# Reshaping a minibinder against a putative pre-16S rRNA nuclease

Let us begin with an aspartate. It sits on a strand, a small negative charge beside a stretch of helices and loops, in our target, a putative pre-16S rRNA nuclease from Pseudomonadota.

Here is the target, possibly one domain of the full protein: MNDHTCTYLAFDYGEKYIGVAVGSSHSRLAEPVTTLRGSAKNPDWVRISRLLEEWRPDALVVGLPLNMDGSDNPMTRAARAFGQSLKERYNLPLHMVDERLSTLAARDILNEAGVPMRRHKSRLDQVAAQTILQAFLNELPGETP

And here is our 63-residue starting binder: SLREKIERKVAEARDIAENAGDDPVLRKRAMELLLQIYILLKHHPDDPAYQEAMRIFDEIFGQ

Co-folded model of the target and the binder:
């Protein structure tokens, strides 16, 4: 088995903004990165490419925004299309994460010291991406002490 | 139901906004509640629970 650390870049798709977080299989900790302006129909591919060059992720994570009852809505379909575009452009493994499963991870993130949530609503998008990625990392097999 | 859970979270967050002042434990609890609501409803901007949650967020954590 390879002792390879995988880096993940996660996206929380929205209509006007996309939240971005990064994490690794080694640390199993997700960190907020930035918020991108744009939608699934007009993503800022220049900035996304720059993020991939900076972080060089081994896989991508995209939040899946289902209705509260688990059914699809137009945003669900847009998030899937965005994920498919990422996979096609960058040829990396893609993980879609049910955003409803990430609400428990919100508690874990806020229990960590040093998360400054004051002042700016735009930080909610980054933290939402962080919670999505944290839920994904929490479910990875084998490496948690 | 999930709708009932969301409405209880909003009510608790509103109570914190009105009654907690600067208590850091309660402010952290409010942030947890508001983040959970945001994750579930950010794609439903017309939902009254979402709108109320964002107002509460601005009241507690806004400028």
């Amino acid at each position: 088995m390879n002792d390879h650390t995988c880096t993940y870049l996660a996206f929380d798709y929205g209509e006007k903004y996309i939240g971005v977080a990064v994490g690794s299989s080694h640390s199993r900790l997700a960190e907020p990165v930035t918020t991108l302006r744009g939608s699934a129909k007009n993503p800022d591919w220049v900035r996304i490419s720059r993020l991939l060059e900076e972080w060089r992720p081994d896989a991508l994570v995209v939040g899946l925004p289902l209705n509260m009852d688990g059914s699809d809505n137009p945003m669900t379909r847009a998030a899937r299309a965005f994920g498919q575009s990422l996979k096609e452009r960058y040829n990396l493994p893609l993980h879609m994460v049910d955003e409803r499963l990430s609400t428990l991870a919100a508690r874990d993130i806020l229990n960590e010291a040093g998360v400054p949530m004051r002042r700016h609503k735009s930080r909610l998008d980054q933290v939402a991406a962080q919670t999505i990625l944290q839920a994904f990392l929490n479910e990875l097999p084998g490496e948690t002490p | 139901s999930l709708r009932e859970k969301i409405e209880r979270k909003v009510a608790e967050a509103r109570d914190i906004a009105e009654n907690a002042g600067d208590d850091p434990v309660l402010r952290k609890r409010a942030m947890e509640l508001l983040l959970q609501i945001y994750i579930l409803l950010k794609h439903h901007p017309d939902d009254p629970a979402y709108q109320e949650a964002m107002r509460i967020f601005d009241e507690i954590f806004g400028q």

That aspartate is the target's D12. Every structure and binding effect we discuss is a model's prediction, and none is an experimental finding. Each variant is built on, and compared with, the best design so far, the current lead. Substitutions are always in the binder, which starts without a reliable pose on the target.

## F to R at position 61

We replace an aromatic ring in the third helix, which has no defined partner, with a positive charge. The binder is now predicted to bind less readily. It still has no reliable pose, so contacts cannot tell us why.

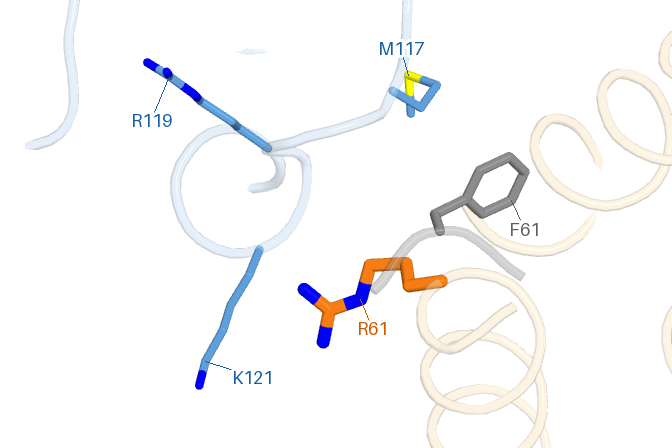
F to R at position 61 near target M117, R119 and K121, with the old side chain gray, the new one orange and target residues blue. These views use one predicted model apiece and draw its polar contacts as dashes; the text follows the consensus of the predictions, so the two can differ.

## E to Q at position 32

Here we neutralize a glutamate in the second helix, also without known contacts. Predicted binding is on par with the current lead, and the pose remains unsettled.

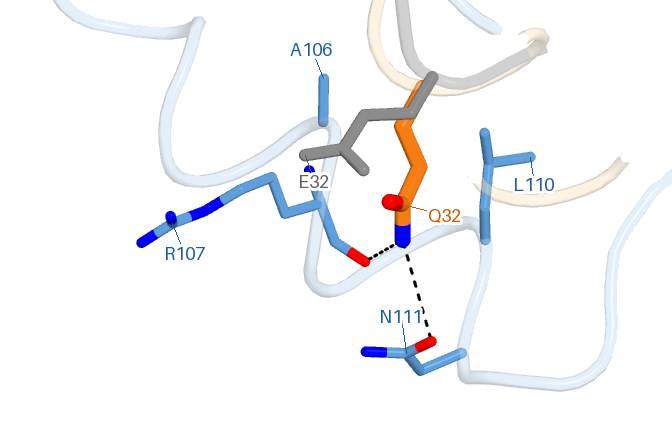
E to Q at position 32, with target A106, R107, L110 and N111.

## K to H at position 28 and L to Q at position 40

Neither of these second-helix residues has an established partner. After both substitutions, the binder is expected to hold on more loosely. No dependable pose emerges, and we cannot separate their effects.

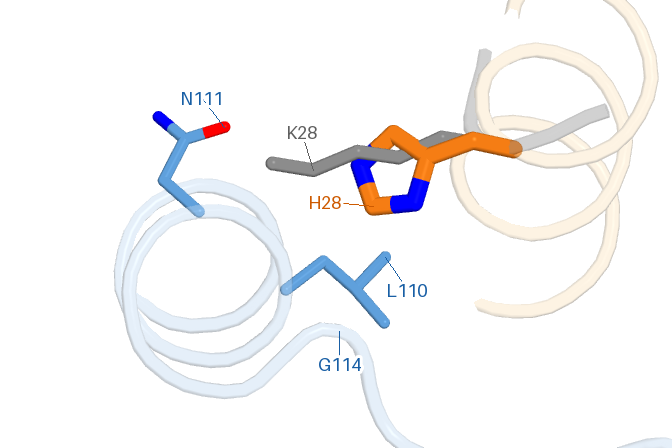
K to H at position 28, with target L110, N111 and G114.

## K to M at position 42

This loop lysine, its contacts undefined, loses its charge. The variant is predicted to bind more weakly than the current lead. With neither version placed reliably, the reason stays open.

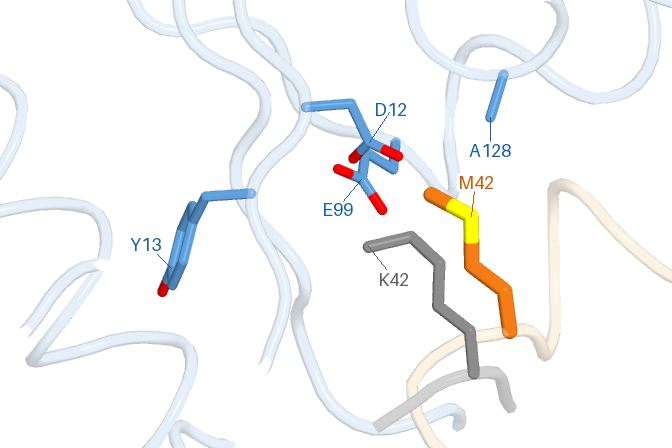
K to M at position 42, with target D12, Y13, E99 and A128.

## I to F at position 39

We exchange a second-helix isoleucine, with no known partner, for an aromatic ring. When this is modeled, the complex is greatly stabilized, and the variant becomes the current lead.

Now we have a credible pose, with F39 against target E99, S102, T103, A128 and I132. The broad ring probably fills a space that isoleucine cannot, anchoring the helix.

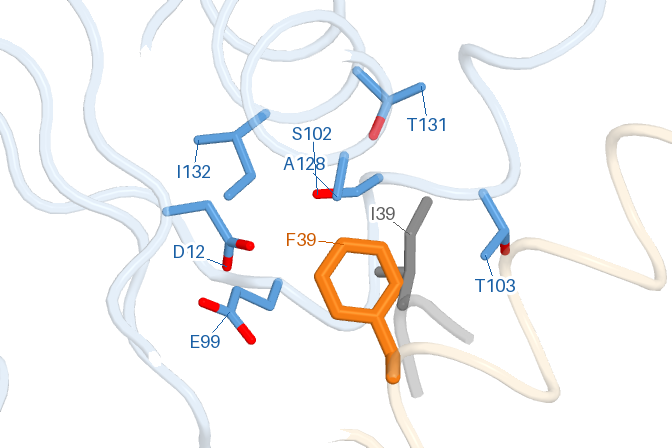
I to F at position 39, with target E99, S102, T103, A128 and I132.

## L to F at position 35

One helical turn away, binder L35 rests on target L124, V127 and A128. Phenylalanine here sharply reduces predicted binding, and the pose becomes unreliable. This spot may be too snug for a rigid ring.

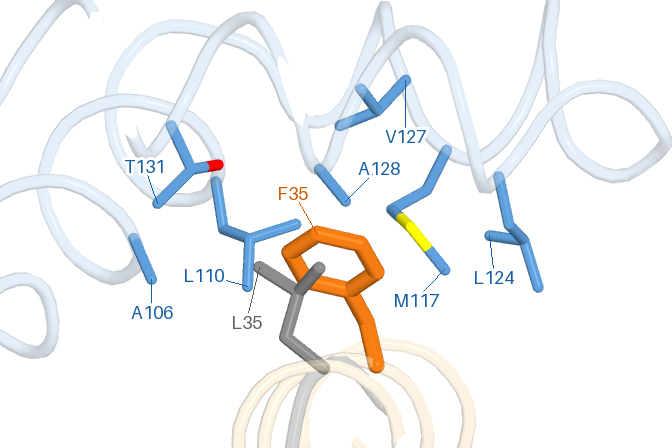
L to F at position 35, with target L124, V127, A128 and T131.

## M to V at position 54

Binder M54, in the third helix, leans on target L124. With valine, the binder is predicted to bind more readily, and we carry this forward. V54 only grazes L124, so added contact is not the explanation; perhaps a shorter side chain lets its neighbors settle.

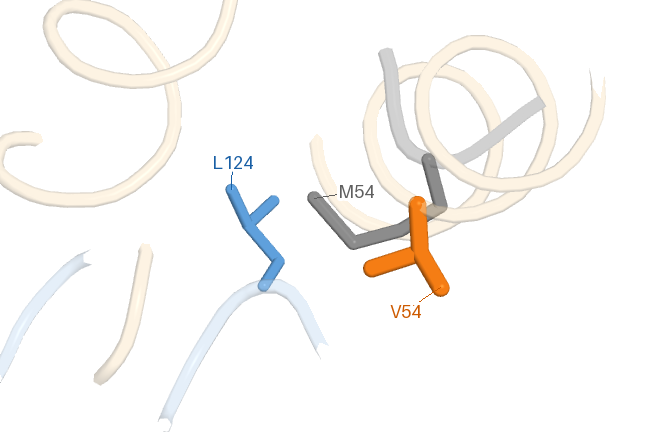
M to V at position 54, with target L124.

## K to E at position 5

We reverse a charge in the first helix, where lysine makes no lasting target contact. Computed binding matches the current lead, which we retain. Glutamate finds no steady partner either, and binder M31 loses touch with target M117 at no apparent cost.

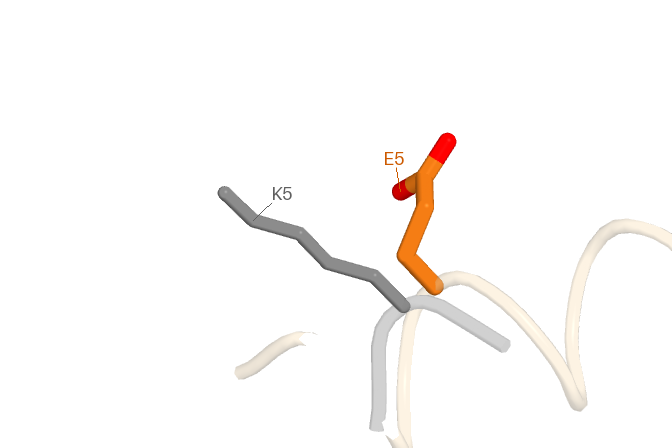
K to E at position 5, with no target residue close enough to draw.

## K to H at position 42 and F to Y at position 57

Binder K42 now forms salt bridges with target D12 and E99 and a hydrogen bond to the Y13 backbone. Binder F57, in the third helix, lies against target R123, L124 and V127.

After these substitutions, the predicted hold is far looser, and the pose is no longer trustworthy. Histidine is shorter and mostly neutral, while tyrosine brings a hydroxyl to a greasy contact. Either could be responsible.

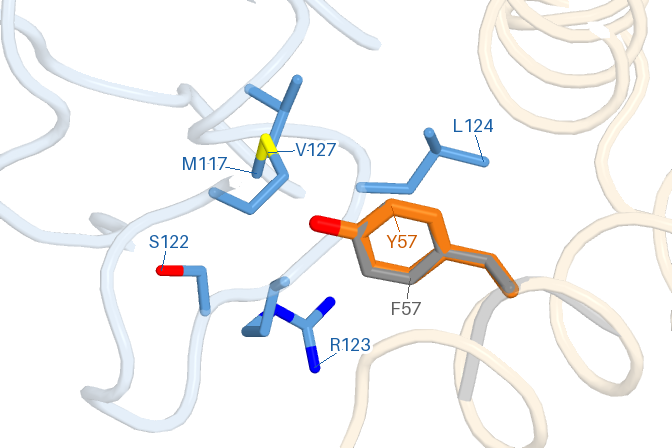
F to Y at position 57, laid onto the earlier design's pose, with target R123, L124 and V127.

## L to S at position 34

Binder L34, in the second helix, just brushes target L124. The serine variant is expected to bind more weakly. S34 actually makes fuller contact with L124, so contacts do not explain this. A small polar residue may support the binder's helices less well.

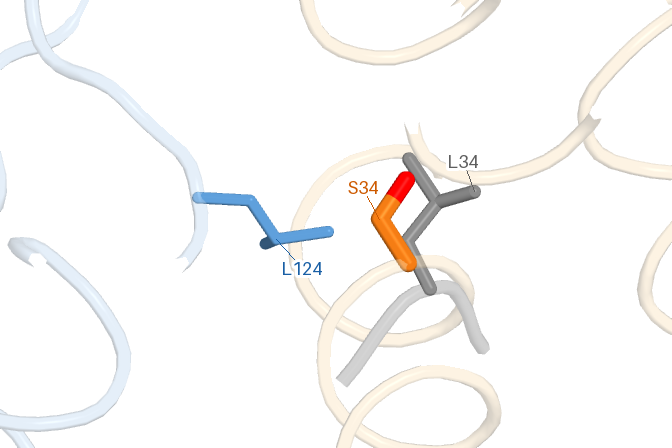
L to S at position 34, with target L124.

## F to R at position 39 and F to L at position 57

Binder F39 sits against target E99, S102, A128 and I132, and F57 against R123, L124 and V127. With both replaced, the modeled complex is severely destabilized and has no reliable pose. Arginine may suit the partly nonpolar pocket poorly, and leucine covers less surface, but neither is tested alone.

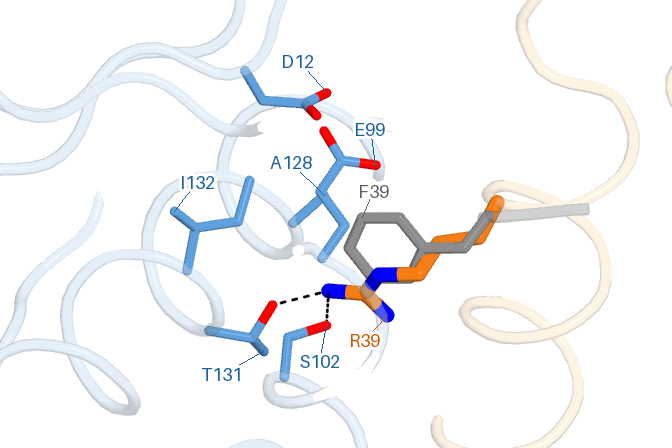
F to R at position 39, with target E99, S102, A128 and I132.

## F to S at position 39 and F to E at position 57

The same rings, one by target I132 and the other by V127, give way to a small polar residue and an acid. This greatly reduces predicted binding, again leaving no dependable pose. Lost hydrophobic packing is the likely cause, though we cannot apportion it.

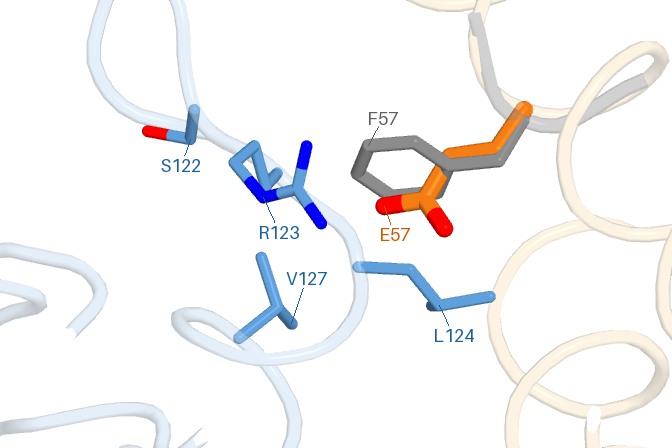
F to E at position 57, laid onto the earlier design's pose, with target R123, L124 and V127.

## Y to F at position 38

Binder Y38, in the second helix, hydrogen-bonds to target D12 and packs against D12, L124, D125 and A128. With phenylalanine, the binder is predicted to bind far less readily, and its pose is uncertain. Only the hydroxyl has gone, which suggests that the bond to our aspartate helps fix the whole binder in place.

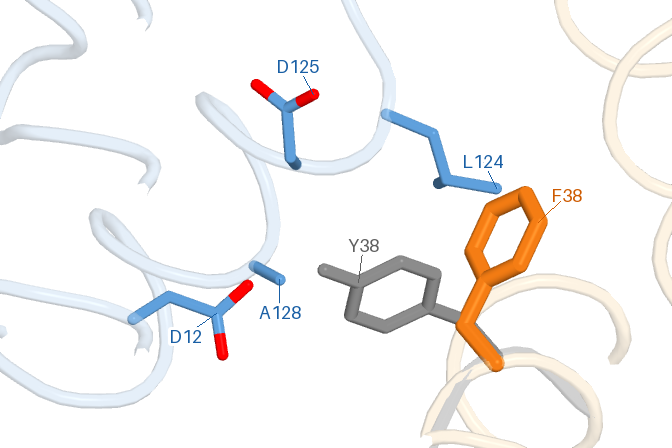
Y to F at position 38, laid onto the earlier design's pose, with target D12, L124, D125 and A128.

## K to R at position 28 and L to F at position 35

Binder K28 touches target L110 and hydrogen-bonds to N111, while L35 meets L124, V127, A128 and T131. This variant's computed binding is much weaker than the current lead's.

R28 keeps lysine's contacts. F35 additionally reaches target A106, but binder M31 loses target V127. Since F35 also fared badly alone, crowding by the ring is the likelier cause.

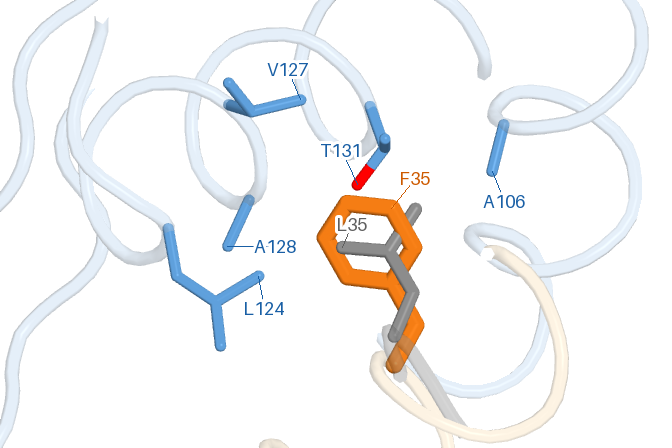
L to F at position 35, with target A106, L124, V127, A128 and T131.

## L to E at position 2 and L to V at position 34

Binder L2, in the first helix, has no steady partner, and L34 skims target L124. After these substitutions, the binder is predicted to hold on more tightly, and this becomes the current lead.

E2 lightly touches target M68, and V34 still skims L124. Binder P24 gains target A113, and R27 packs against G114 and hydrogen-bonds to its backbone. Meanwhile, binder K28 loses its bond to N111, and M31 and F61 leave target M117. A subtle repositioning may explain the gain, but neither substitution can claim it alone.

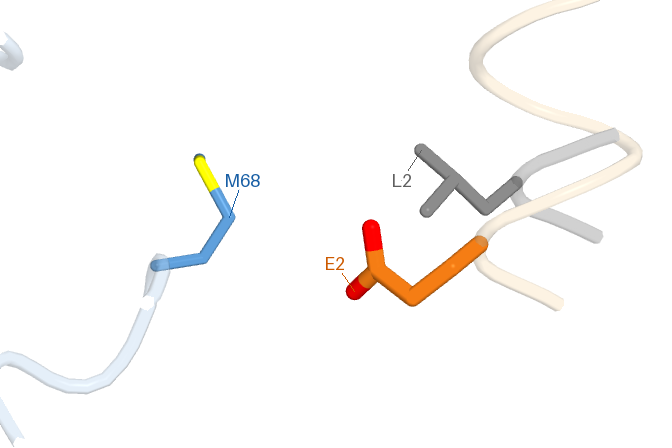
L to E at position 2, with target M68.

## K to E at position 5 and K to A at position 28

Binder K5 still lacks a steady partner, while K28 lies against target R107, L110 and G114. This variant is expected to bind more strongly, and we adopt it.

E5 now meets target M68, and A28 touches only R107. Binder E32 trades a salt bridge with R107 for packing on T103, Q36 hydrogen-bonds to T103, V34 settles onto L124, and L35 loses A106. Removing a positive charge beside R107 may help. Still, E5 was neutral only in an earlier design, so the credit belongs to the pair.

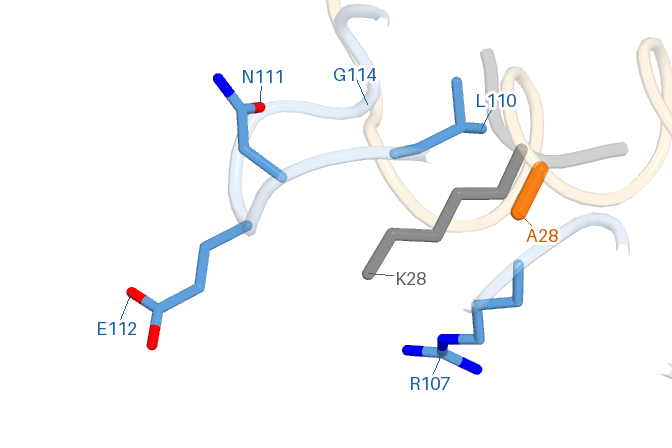
K to A at position 28, with target R107, L110, N111 and G114.

## F to M at position 57 and Q to R at position 63

Binder F57 covers target R123, L124 and V127, and the terminal Q63 touches K121. When these substitutions are modeled, the complex is strongly destabilized.

M57 keeps only L124, and R63 has no stable partner. Binder F61 regains target M117, but P24 loses A113, R27 its bond to G114, and M31 its contact with I109. Reduced packing at position 57 and repulsion between R63 and target K121 are both plausible.

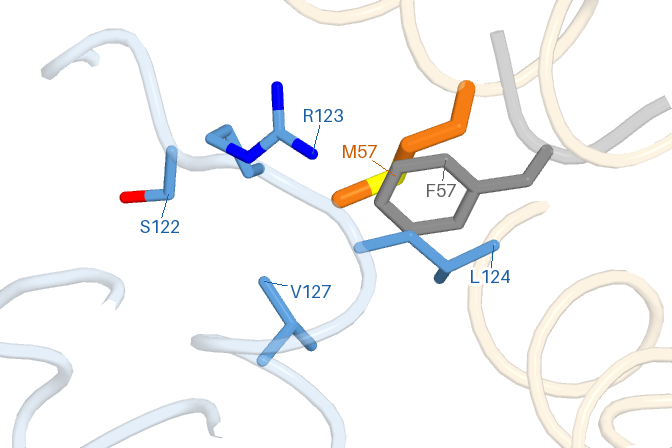
F to M at position 57, with target R123, L124 and V127.

## What this target wants

The best design carries E2, E5, A28, V34, F39 and V54. It has a confidently modeled interface and is predicted to bind far better than the start.

Its sequence is: SEREEIERKVAEARDIAENAGDDPVLRARAMELVLQIYFLLKHHPDDPAYQEAVRIFDEIFGQ

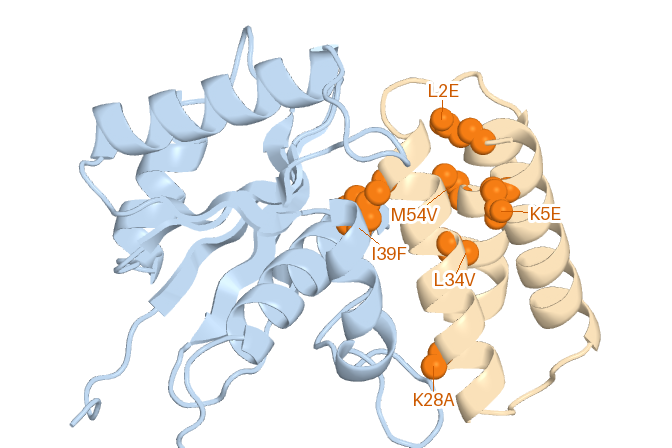
The final complex, with the target pale blue, the binder pale orange and side chains that differ from the start as orange spheres.

The predictions favor an interface built on the binder's second helix: phenylalanine at 39 against target A128 and I132, leucine at 35 against V127 and T131, and tyrosine at 38 offering its hydroxyl to D12. Just beyond, lysine at 42 pairs with target D12 and E99. Phenylalanine at 57 covers target R123, L124 and V127, although its replacements all came with another substitution.

Around that core, the models favor valine at 54 and, on evidence from pairs, valine at 34, alanine at 28 and glutamates at 2 and 5. They argue against a ring at 35, serine at 34, giving up the rings at 39 and 57, and leaving target D12 without its polar partners.